Designing a nanobody against a Streptomyces phosphatase

The binder covers a patch of strands and neighbouring loops on a PP2C family protein-serine/threonine phosphatase from Streptomyces bacillaris. All structures and binding effects here come from computation, not from experiment.

Target sequence: LAYDSGPTANPATTLSRLDRIVQALDGPSMITVVHAVIRRQAPRLWRVTLSNAGHPPPLLIPHDAPPRYLHDLTAPDPPLCVTDAFPRTTFDAVLREGDTLVLYTDGLVETPDTDIGDNLRLLREHTDVLVGRGLPLPTLIRGLLPSVQHRRDDIAVIALQARPEG

Starting nanobody: QVQLQESGGGLVQPGGSLRLSCAASGRTSNIQPMSWFRQAPGKEREFVAVAVKVQKVTFYADSVQGRFTVSRDDAKNTVYLQMNSLKPEDTAVYYCAIEIRDDSGDFYDYWGQGTQVTVSS

In silico complex, binder last:
């Protein structure tokens, strides 16, 4: 007998609902966001499903390979508060033990008078250098932030690392 | 709305082999992971193997690594578990489980009724 406990909402549906709500509340003119759902597939294997509303792509640090962006920057869904009833999409990826997923605010890579493509390349390359040094994750993340002299208040970074259960 | 049919279980001697199948029918247009679990008498259900559609990843419990192989045939909506070098501790009811993404993209989990595998001398 198949068990049906009801659906787990996907992130694209959640962002579509959020877009409608924010527009109804006279929200800001544009909001970028990434919403991800992580479902365990095996004791040390996870699947990420995400929907990206105009935000720079998350950075993946595989345990056994150089850092890469989780999805291509080209043709993302539009930000929230831009269009009505946009059919939002999802992207799926697998995370293995030791993989790290890095989420960051767009201020880290979207700076005035600079090309976002160059900034994304530099972020990935800088991350690769820090990974090569074998730094603990908190130290690595701090190394991704700009210096205090040039830091804008709207920059934040969050990292999730897939770890075995103790 | 979705039905899972397991087959291939039975009695086998230690060192022998069996191949389990689990065919999904009904509204099966987008099956994500296809998994095998097992439950031995008096024990909790445990993970055995999974075939994830995304990136075509397979993954195994340590206790079966190297002896069991999971595979899927998406044209037939069927997952297989090839079990080689069977041991008495592999005796259990084997269940398949799948996750389907419906037309809206929401996730639904389904479980089969199980097939008995008995390994005895």
């Amino acid at each position: 007998l198949a068990y049906d406990s009801g659906p787990t909402a996907n992130p694209a549906t959640t962002l579509s609902r959020l877009d409608r709500i924010v527009q109804a509340l006279d929200g800001p003119s544009m909001i970028t966001v990434v919403h991800a759902v992580i479902r365990r597939q095996a004791p040390r294997l996870w699947r990420v499903t995400l929907s990206n509303a105009g935000h720079p792509p998350p950075l993946l640090i595989p345990h056994d390979a150089p850092p890469r962006y989780l999805h291509d920057l080209t043709a993302p869904d539009p930000p929230l508060c831009v269009t009505d009833a946009f059919p939002r999409t999802t992207f799926d990826a697998v995370l293995r033990e030791g993989d790290t997923l890095v989420l960051y605010t767009d201020g880290l890579v979207e700076t005035p008078d600079t090309d976002i493509g160059d900034n994304l390349r530099l972020l990935r390359e800088h991350t690769d250098v820090l990974v090569g040094r074998g730094l603990p994750l908190p130290t690595l993340i701090r190394g991704l932030l700009p210096s205090v002299q040039h830091r804008r208040d709207d920059i934040a970074v969050i990292a999730l690392q897939a770890r075995p259960e103790g | 709305q979705v039905q899972l049919q397991e087959s291939g279980g039975g009695l086998v001697q230690p060192g022998g082999s069996l191949r389990l199948s689990c065919a999904a029918s009904g509204r099966t247009s987008n099956i994500q992971p296809m998994s095998w679990f097992r439950q031995a008498p008096g024990k909790e259900r445990e993970f055995v193997a999974v075939a994830v559609k995304v990136q075509k990843v397979t993954f195994y419990a340590d206790s079966v690594q190297g002896r069991f192989t999971v595979s899927r045939d998406d044209a037939k909506n069927t997952v297989y578990l090839q079990m080689n070098s069977l041991k008495p501790e592999d005796t259990a009811v084997y269940y398949c489980a799948i996750e389907i993404r419906d037309d809206s993209g929401d996730f639904y989990d389904y479980w089969g009724q199980g097939t008995q595998v008995t390994v005895s001398s």

Numbering runs sequentially along each chain, without an antibody scheme. Mutated residues are always the binder's, and the partners they touch are the target's. Each variant is built on the reference, the best design so far, and compared with it.

1. Leucine goes in place of Val52, which packs on target Gln41, and glutamate in place of Gln55, which hydrogen-bonds to Val94's backbone. Would you expect this to destabilise the complex? No, it is predicted to be more stable, and this variant becomes the reference. Glu55 loses that bond, but the longer Leu52 reaches Leu45 as well as Gln41, perhaps improving hydrophobic packing.

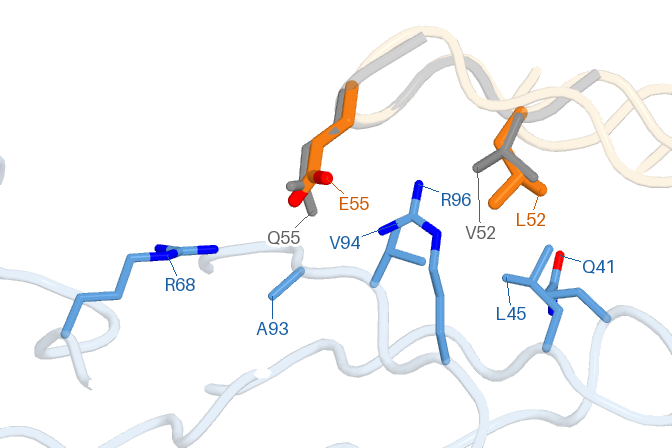
Leu52 and Glu55 near target Gln41, Leu45 and Val94, with old side chains gray, new ones orange and target residues blue. Here and below, any dashes link polar atoms that lie close in one sampled model; the text counts only contacts that most of the models share.

2. Arginine goes in place of Leu52, which contacts Gln41 and Leu45, and methionine in place of Ser104, whose backbone bonds to Asn10. This makes a better binder: agree or disagree? Disagree; predicted binding is far worse. No reliable pose emerges, though a long, charged side chain plausibly fits badly beside Leu45.

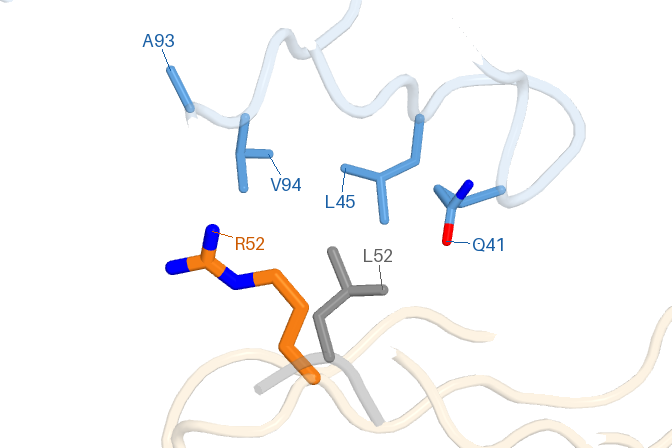
Arg52 laid onto the earlier pose, near target Gln41 and Leu45.

3. With tryptophan in place of Leu52, beside Gln41 and Leu45, and arginine in place of Glu55, against Val94, does binding improve? No, it is predicted to fall sharply. The model cannot place the binder confidently. Tryptophan may be too bulky, or Arg55 may be repelled by nearby target arginines.

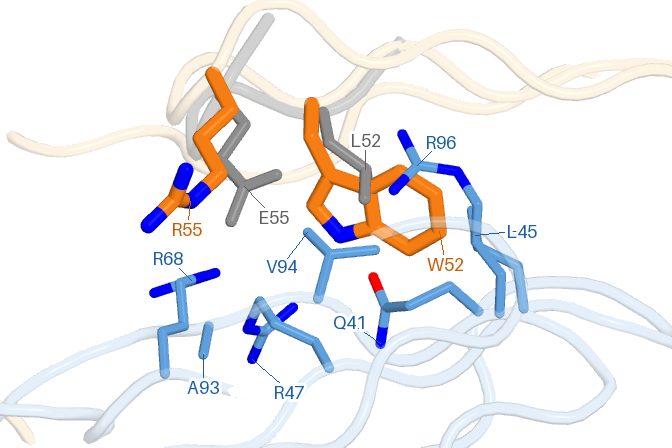
Trp52 and Arg55 laid onto the earlier pose, near target Gln41, Leu45, Arg68 and Arg96.

4. Histidine goes in place of Gln32, which grazes Arg47 and Asp92, and tyrosine in place of Val54, which rests on those two, Ala93 and Val94. Should this destabilise the complex? Yes, severely, in the prediction. No convincing pose remains; a large ring may overcrowd valine's snug site.

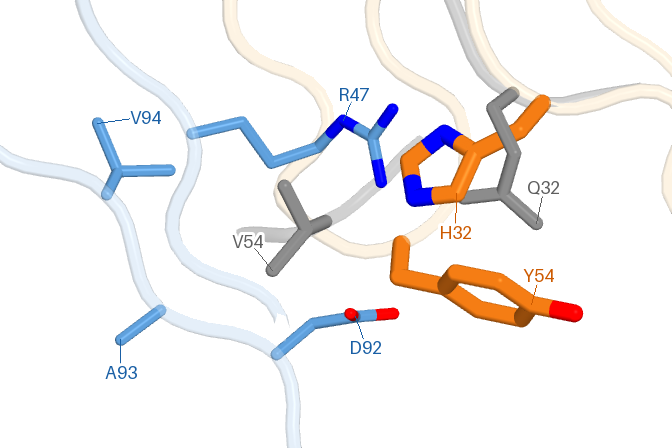
His32 and Tyr54 with target Arg47, Asp92, Ala93 and Val94.

5. Alanine goes in place of Val50, which brushes Gln41, Ala42 and Leu45, and leucine in place of Tyr108, which packs on Pro7. This binds better: agree or disagree? Disagree; it is predicted to bind worse. Ala50 has no lasting contact and Leu108 only skims Pro7, so lost packing may be the cost.

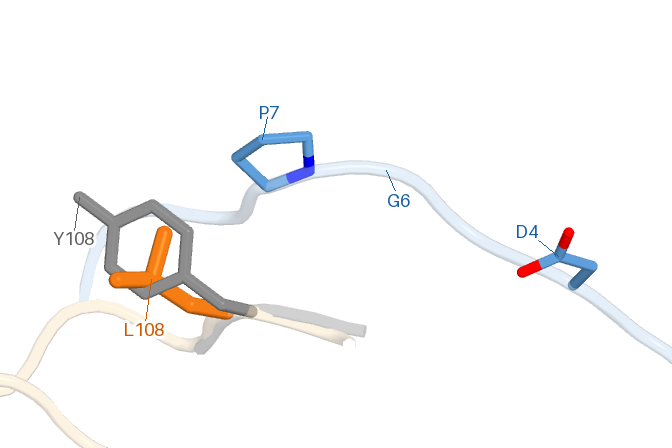
Leu108 beside target Asp4, Gly6 and Pro7.

6. Serine goes in place of Pro33, which lies against Gln41 and Arg47, and alanine in place of Arg101, which forms a salt bridge with Asp92 but sits close to Arg47. Does binding improve? Yes, predicted binding improves, and both mutations are kept. Ser33 hardly meets Gln41 and Ala101 has no steady partner, while binder Glu99 regains packing on Arg39. Relieving repulsion from Arg47 may outweigh the lost salt bridge.

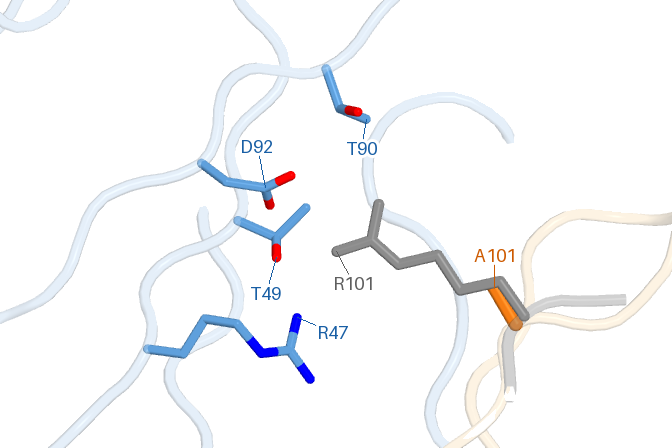
Ala101 near target Arg47, Thr49 and Asp92.

7. Glutamine goes in place of Glu55, now salt-bridged to Arg68, and arginine in place of Ala101, which has no steady partner. Would these reversions destabilise the complex? Yes, it is modelled as less stable. Gln55 only grazes Arg68 and Val94, and Arg101 hydrogen-bonds to Thr90. Both mutations make the binder more positive, which probably suits this arginine-rich surface poorly.

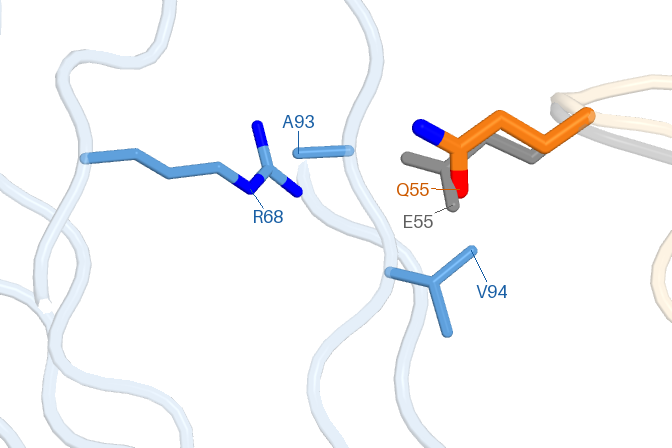
Gln55 near target Arg68, Ala93 and Val94.

8. Phenylalanine goes in place of Leu52, which packs on Gln41, and threonine in place of Tyr110, which brushes Tyr3. This is an improvement: agree or disagree? Disagree; computed binding is far worse, with no trustworthy pose. Every variant so far with a residue larger than leucine at 52 fares badly, suggesting limited room, though each carries another mutation.

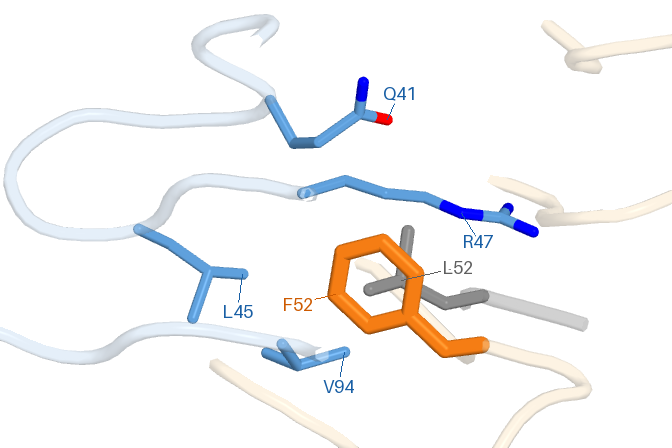
Phe52 near target Gln41, Leu45 and Val94.

9. Tryptophan goes in place of Phe59, which covers Ala42, Arg44 and Leu45, and tyrosine in place of Phe107, which packs on Thr8, Arg39 and Thr49. Is binding improved? No, it is predicted to be on a par, so the reference stays. Trp59 gives up Ala42 but reaches Arg96 and bonds to Pro43's backbone. Tyr107 keeps only Thr8, including their backbone hydrogen bond. Gains and losses may cancel.

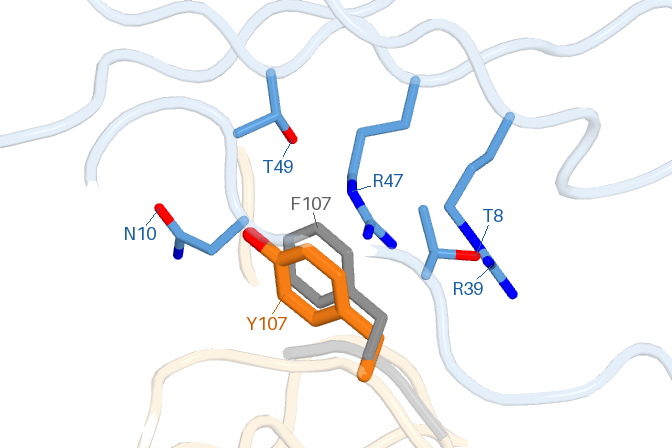
Tyr107 near target Thr8, Arg39 and Thr49.

10. Glutamate goes in place of Gln32, which packs on Arg47, and glutamine in place of Glu99, which forms salt bridges with Arg39 and Arg47. Would you expect destabilisation? Yes, the computed complex is less stable. Gln99 still touches both arginines but cannot offset their charge, and Glu32 sits near the like-charged Asp92. Where a negative charge sits seems to matter.

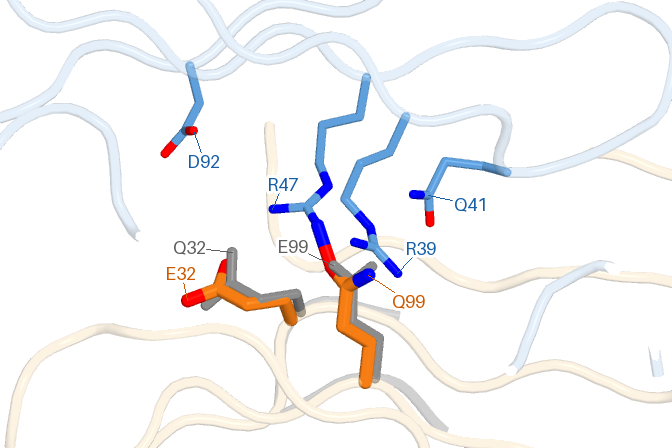
Glu32 and Gln99 with target Arg39, Arg47 and Asp92.

11. Leucine goes in place of Tyr108, on Pro7, and asparagine in place of Tyr110, which grazes Tyr3. This binds better: agree or disagree? Disagree; the prediction is about equal, and neither mutation is kept. Leu108 packs on Pro7, while Asn110 has no steady contact. Neither ring seems essential, which points to Ala50 as the likelier problem in variant 5.

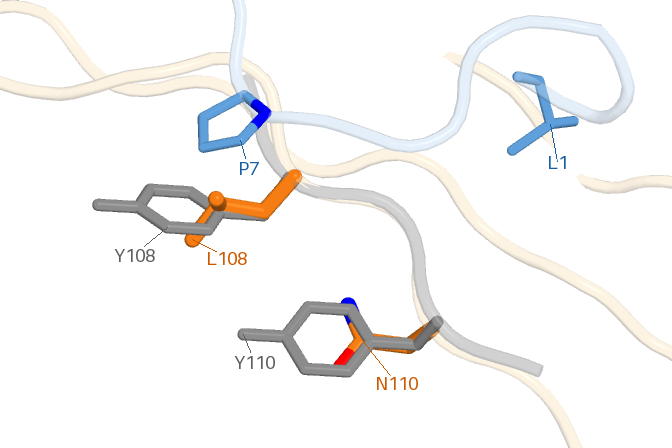
Leu108 and Asn110 with target Leu1 and Pro7.

12. Threonine goes in place of Val50, lightly touching Gln41, Ala42 and Leu45, and aspartate in place of Glu99, paired with Arg39 and Arg47. Does binding improve? No, modelled binding is comparable, and the reference stands. Thr50 stays peripheral, and the shorter Asp99 bridges only to Arg47. The pose shifts, bringing binder Ser33 and Phe107 against Gln41, which may compensate.

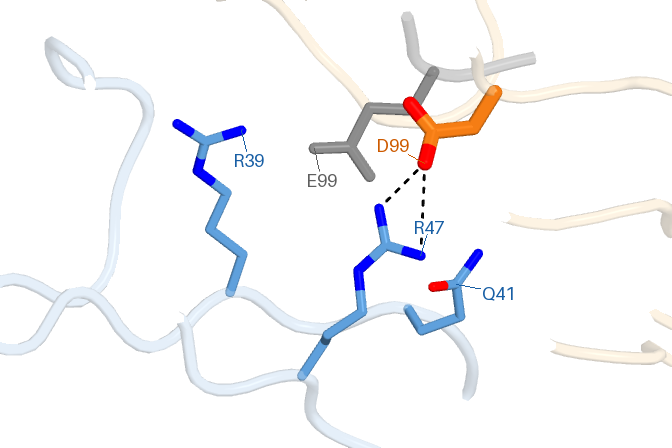
Asp99 with target Arg39, Gln41 and Arg47.

13. Glutamate goes in place of Ala101, which lacks a steady partner, and tyrosine in place of Asp106, which bonds to Asn10's backbone. Should this destabilise the complex? No, it is predicted to be stabilised, and this becomes the reference. Glu101 hydrogen-bonds to Asn10, while Tyr106 packs on Pro7, Ala9 and Arg17 and hydrogen-bonds to that arginine. Both plausibly tighten the grip of the binder's CDR3 loop.

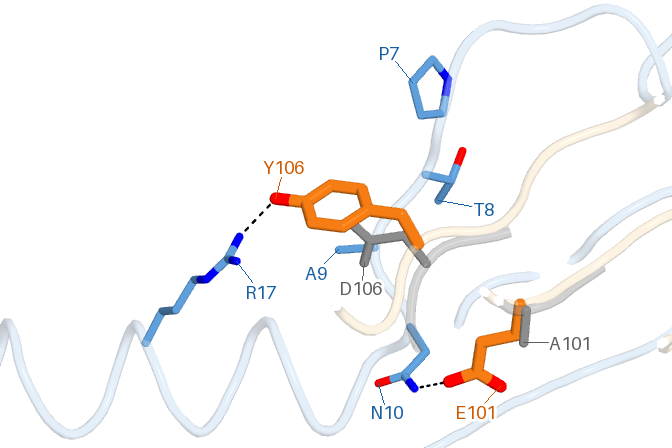
Glu101 and Tyr106 with target Pro7, Ala9, Asn10 and Arg17.

14. Valine goes in place of Tyr106, on Pro7, Ala9 and Arg17, and glutamine in place of Phe107, on Thr8, Asn10 and Arg39. This is a better binder: agree or disagree? Disagree; predicted binding is worse. Both new residues make only glancing contacts, and the backbone bond from 107 to Thr8 disappears. The rings' broad surfaces are probably what is missing.

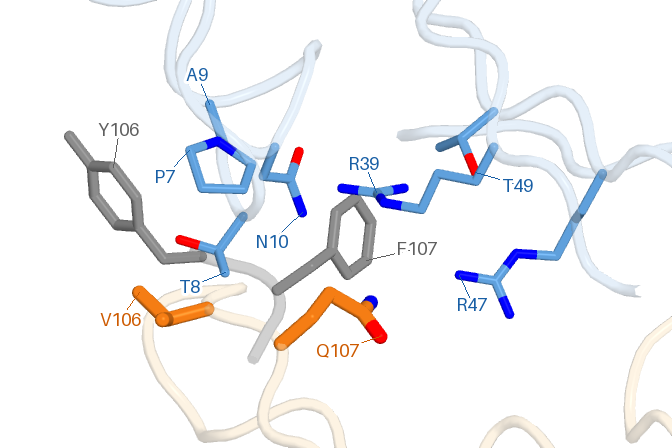
Val106 and Gln107 near target Pro7, Thr8, Asn10 and Arg39.

15. With isoleucine in place of Glu99, which pairs with Arg39 and Arg47, and asparagine in place of Asp109, which also pairs with Arg39, does binding improve? No, it is predicted to decline steeply. No dependable pose is found, probably because these arginines lose their acidic partners.

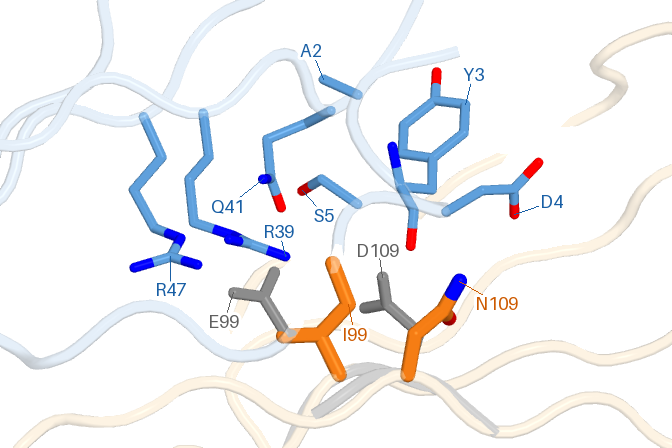
Ile99 and Asn109 laid onto the earlier pose, near target Arg39, Gln41 and Arg47.

16. Phenylalanine goes in place of Tyr106, which bonds to Arg17, and tyrosine in place of Phe107, which lies on Thr8, Asn10 and Arg39. Would you expect destabilisation? No, predicted stability is about the same, and the reference stays. Phe106 loses Arg17 but holds Pro7 and Ala9, while Tyr107 keeps the old contacts and adds Ala9. The rings seem to matter more than the hydroxyl.

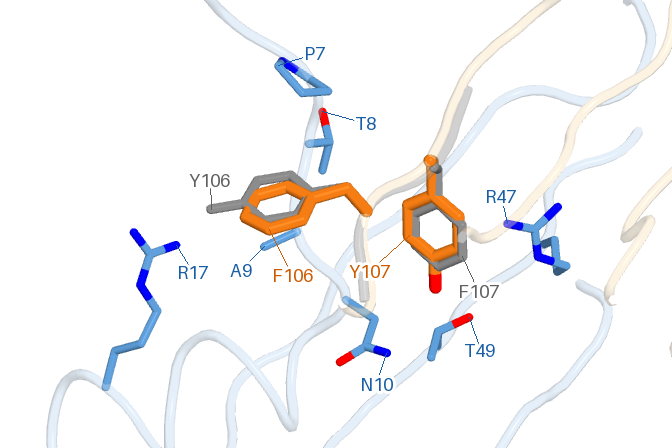
Phe106 and Tyr107 with target Pro7, Thr8, Ala9 and Arg17.

17. Methionine goes in place of Val54, against Arg47, Asp92, Ala93 and Val94, and phenylalanine in place of Gly105, backbone-bonded to Asn10. This binds better: agree or disagree? Disagree; computed binding is worse. Phe105 keeps that bond, but Met54 loses Arg47, and binder Glu55 loses its salt bridge to Arg68. Added bulk may nudge the interface out of fit.

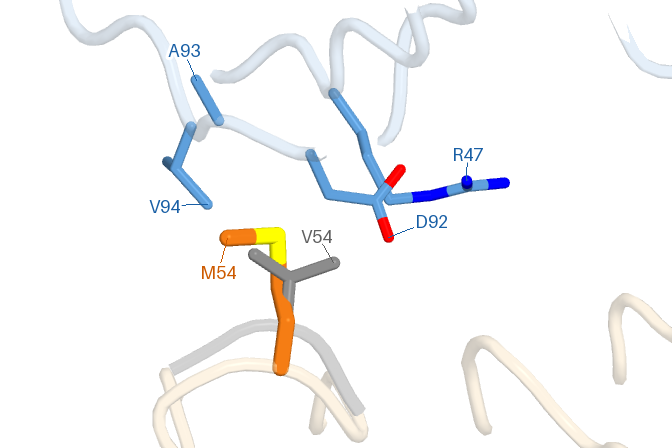
Met54 with target Arg47, Asp92, Ala93 and Val94.

18. With asparagine in place of Leu52, on Gln41, and phenylalanine in place of Tyr108, on Pro7, does binding improve? No, it is predicted to decline. Phe108 still packs on Pro7, whereas Asn52 only brushes Gln41, Leu45 and Val94, so trading hydrophobic packing for a polar group is the likelier cause.

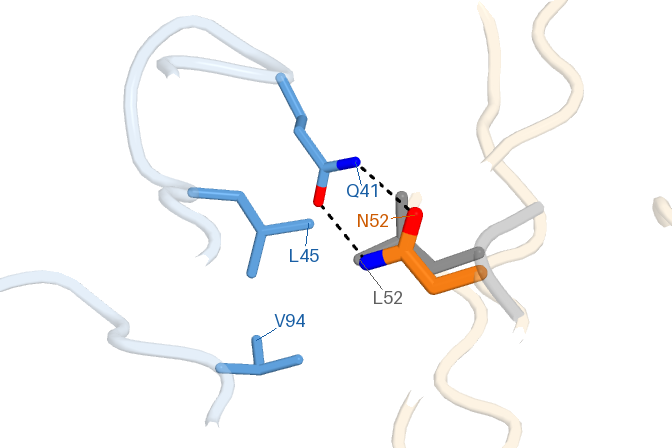
Asn52 near target Gln41, Leu45 and Val94.

The best design is variant 13, carrying Ser33, Leu52, Glu55, Glu101 and Tyr106. It is predicted to bind far better than the start, and its modelled interface has moderate confidence.

Final sequence: QVQLQESGGGLVQPGGSLRLSCAASGRTSNIQSMSWFRQAPGKEREFVAVALKVEKVTFYADSVQGRFTVSRDDAKNTVYLQMNSLKPEDTAVYYCAIEIEDDSGYFYDYWGQGTQVTVSS

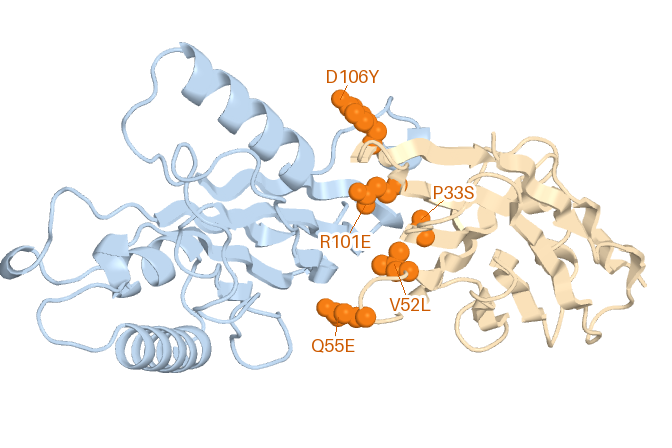
The final complex, with the target pale blue, the binder pale orange and side chains that differ from the start as orange spheres.

The predictions favor acidic binder residues facing the target's arginines: Glu99 at Arg39 and Arg47, Asp109 at Arg39, and Glu55 at Arg68. They favor aromatic rings at binder positions 106 and 107 along target Pro7 to Asn10, with Glu101 bonding to Asn10. Modest aliphatic side chains suit the binder's CDR2 loop, with Leu52 on Gln41 and Val54 on Asp92 to Val94, while binder Phe47 and Phe59 cover Ala42 to Leu45. Positions 108 and 110 look more forgiving.

The predictions disfavor bulk at 52 or 54, polarity at 52, arginine at 55 or 101, an acid at 32 beside target Asp92, and an uncharged residue at 99. Because mutations come in pairs, each of these preferences is an inference.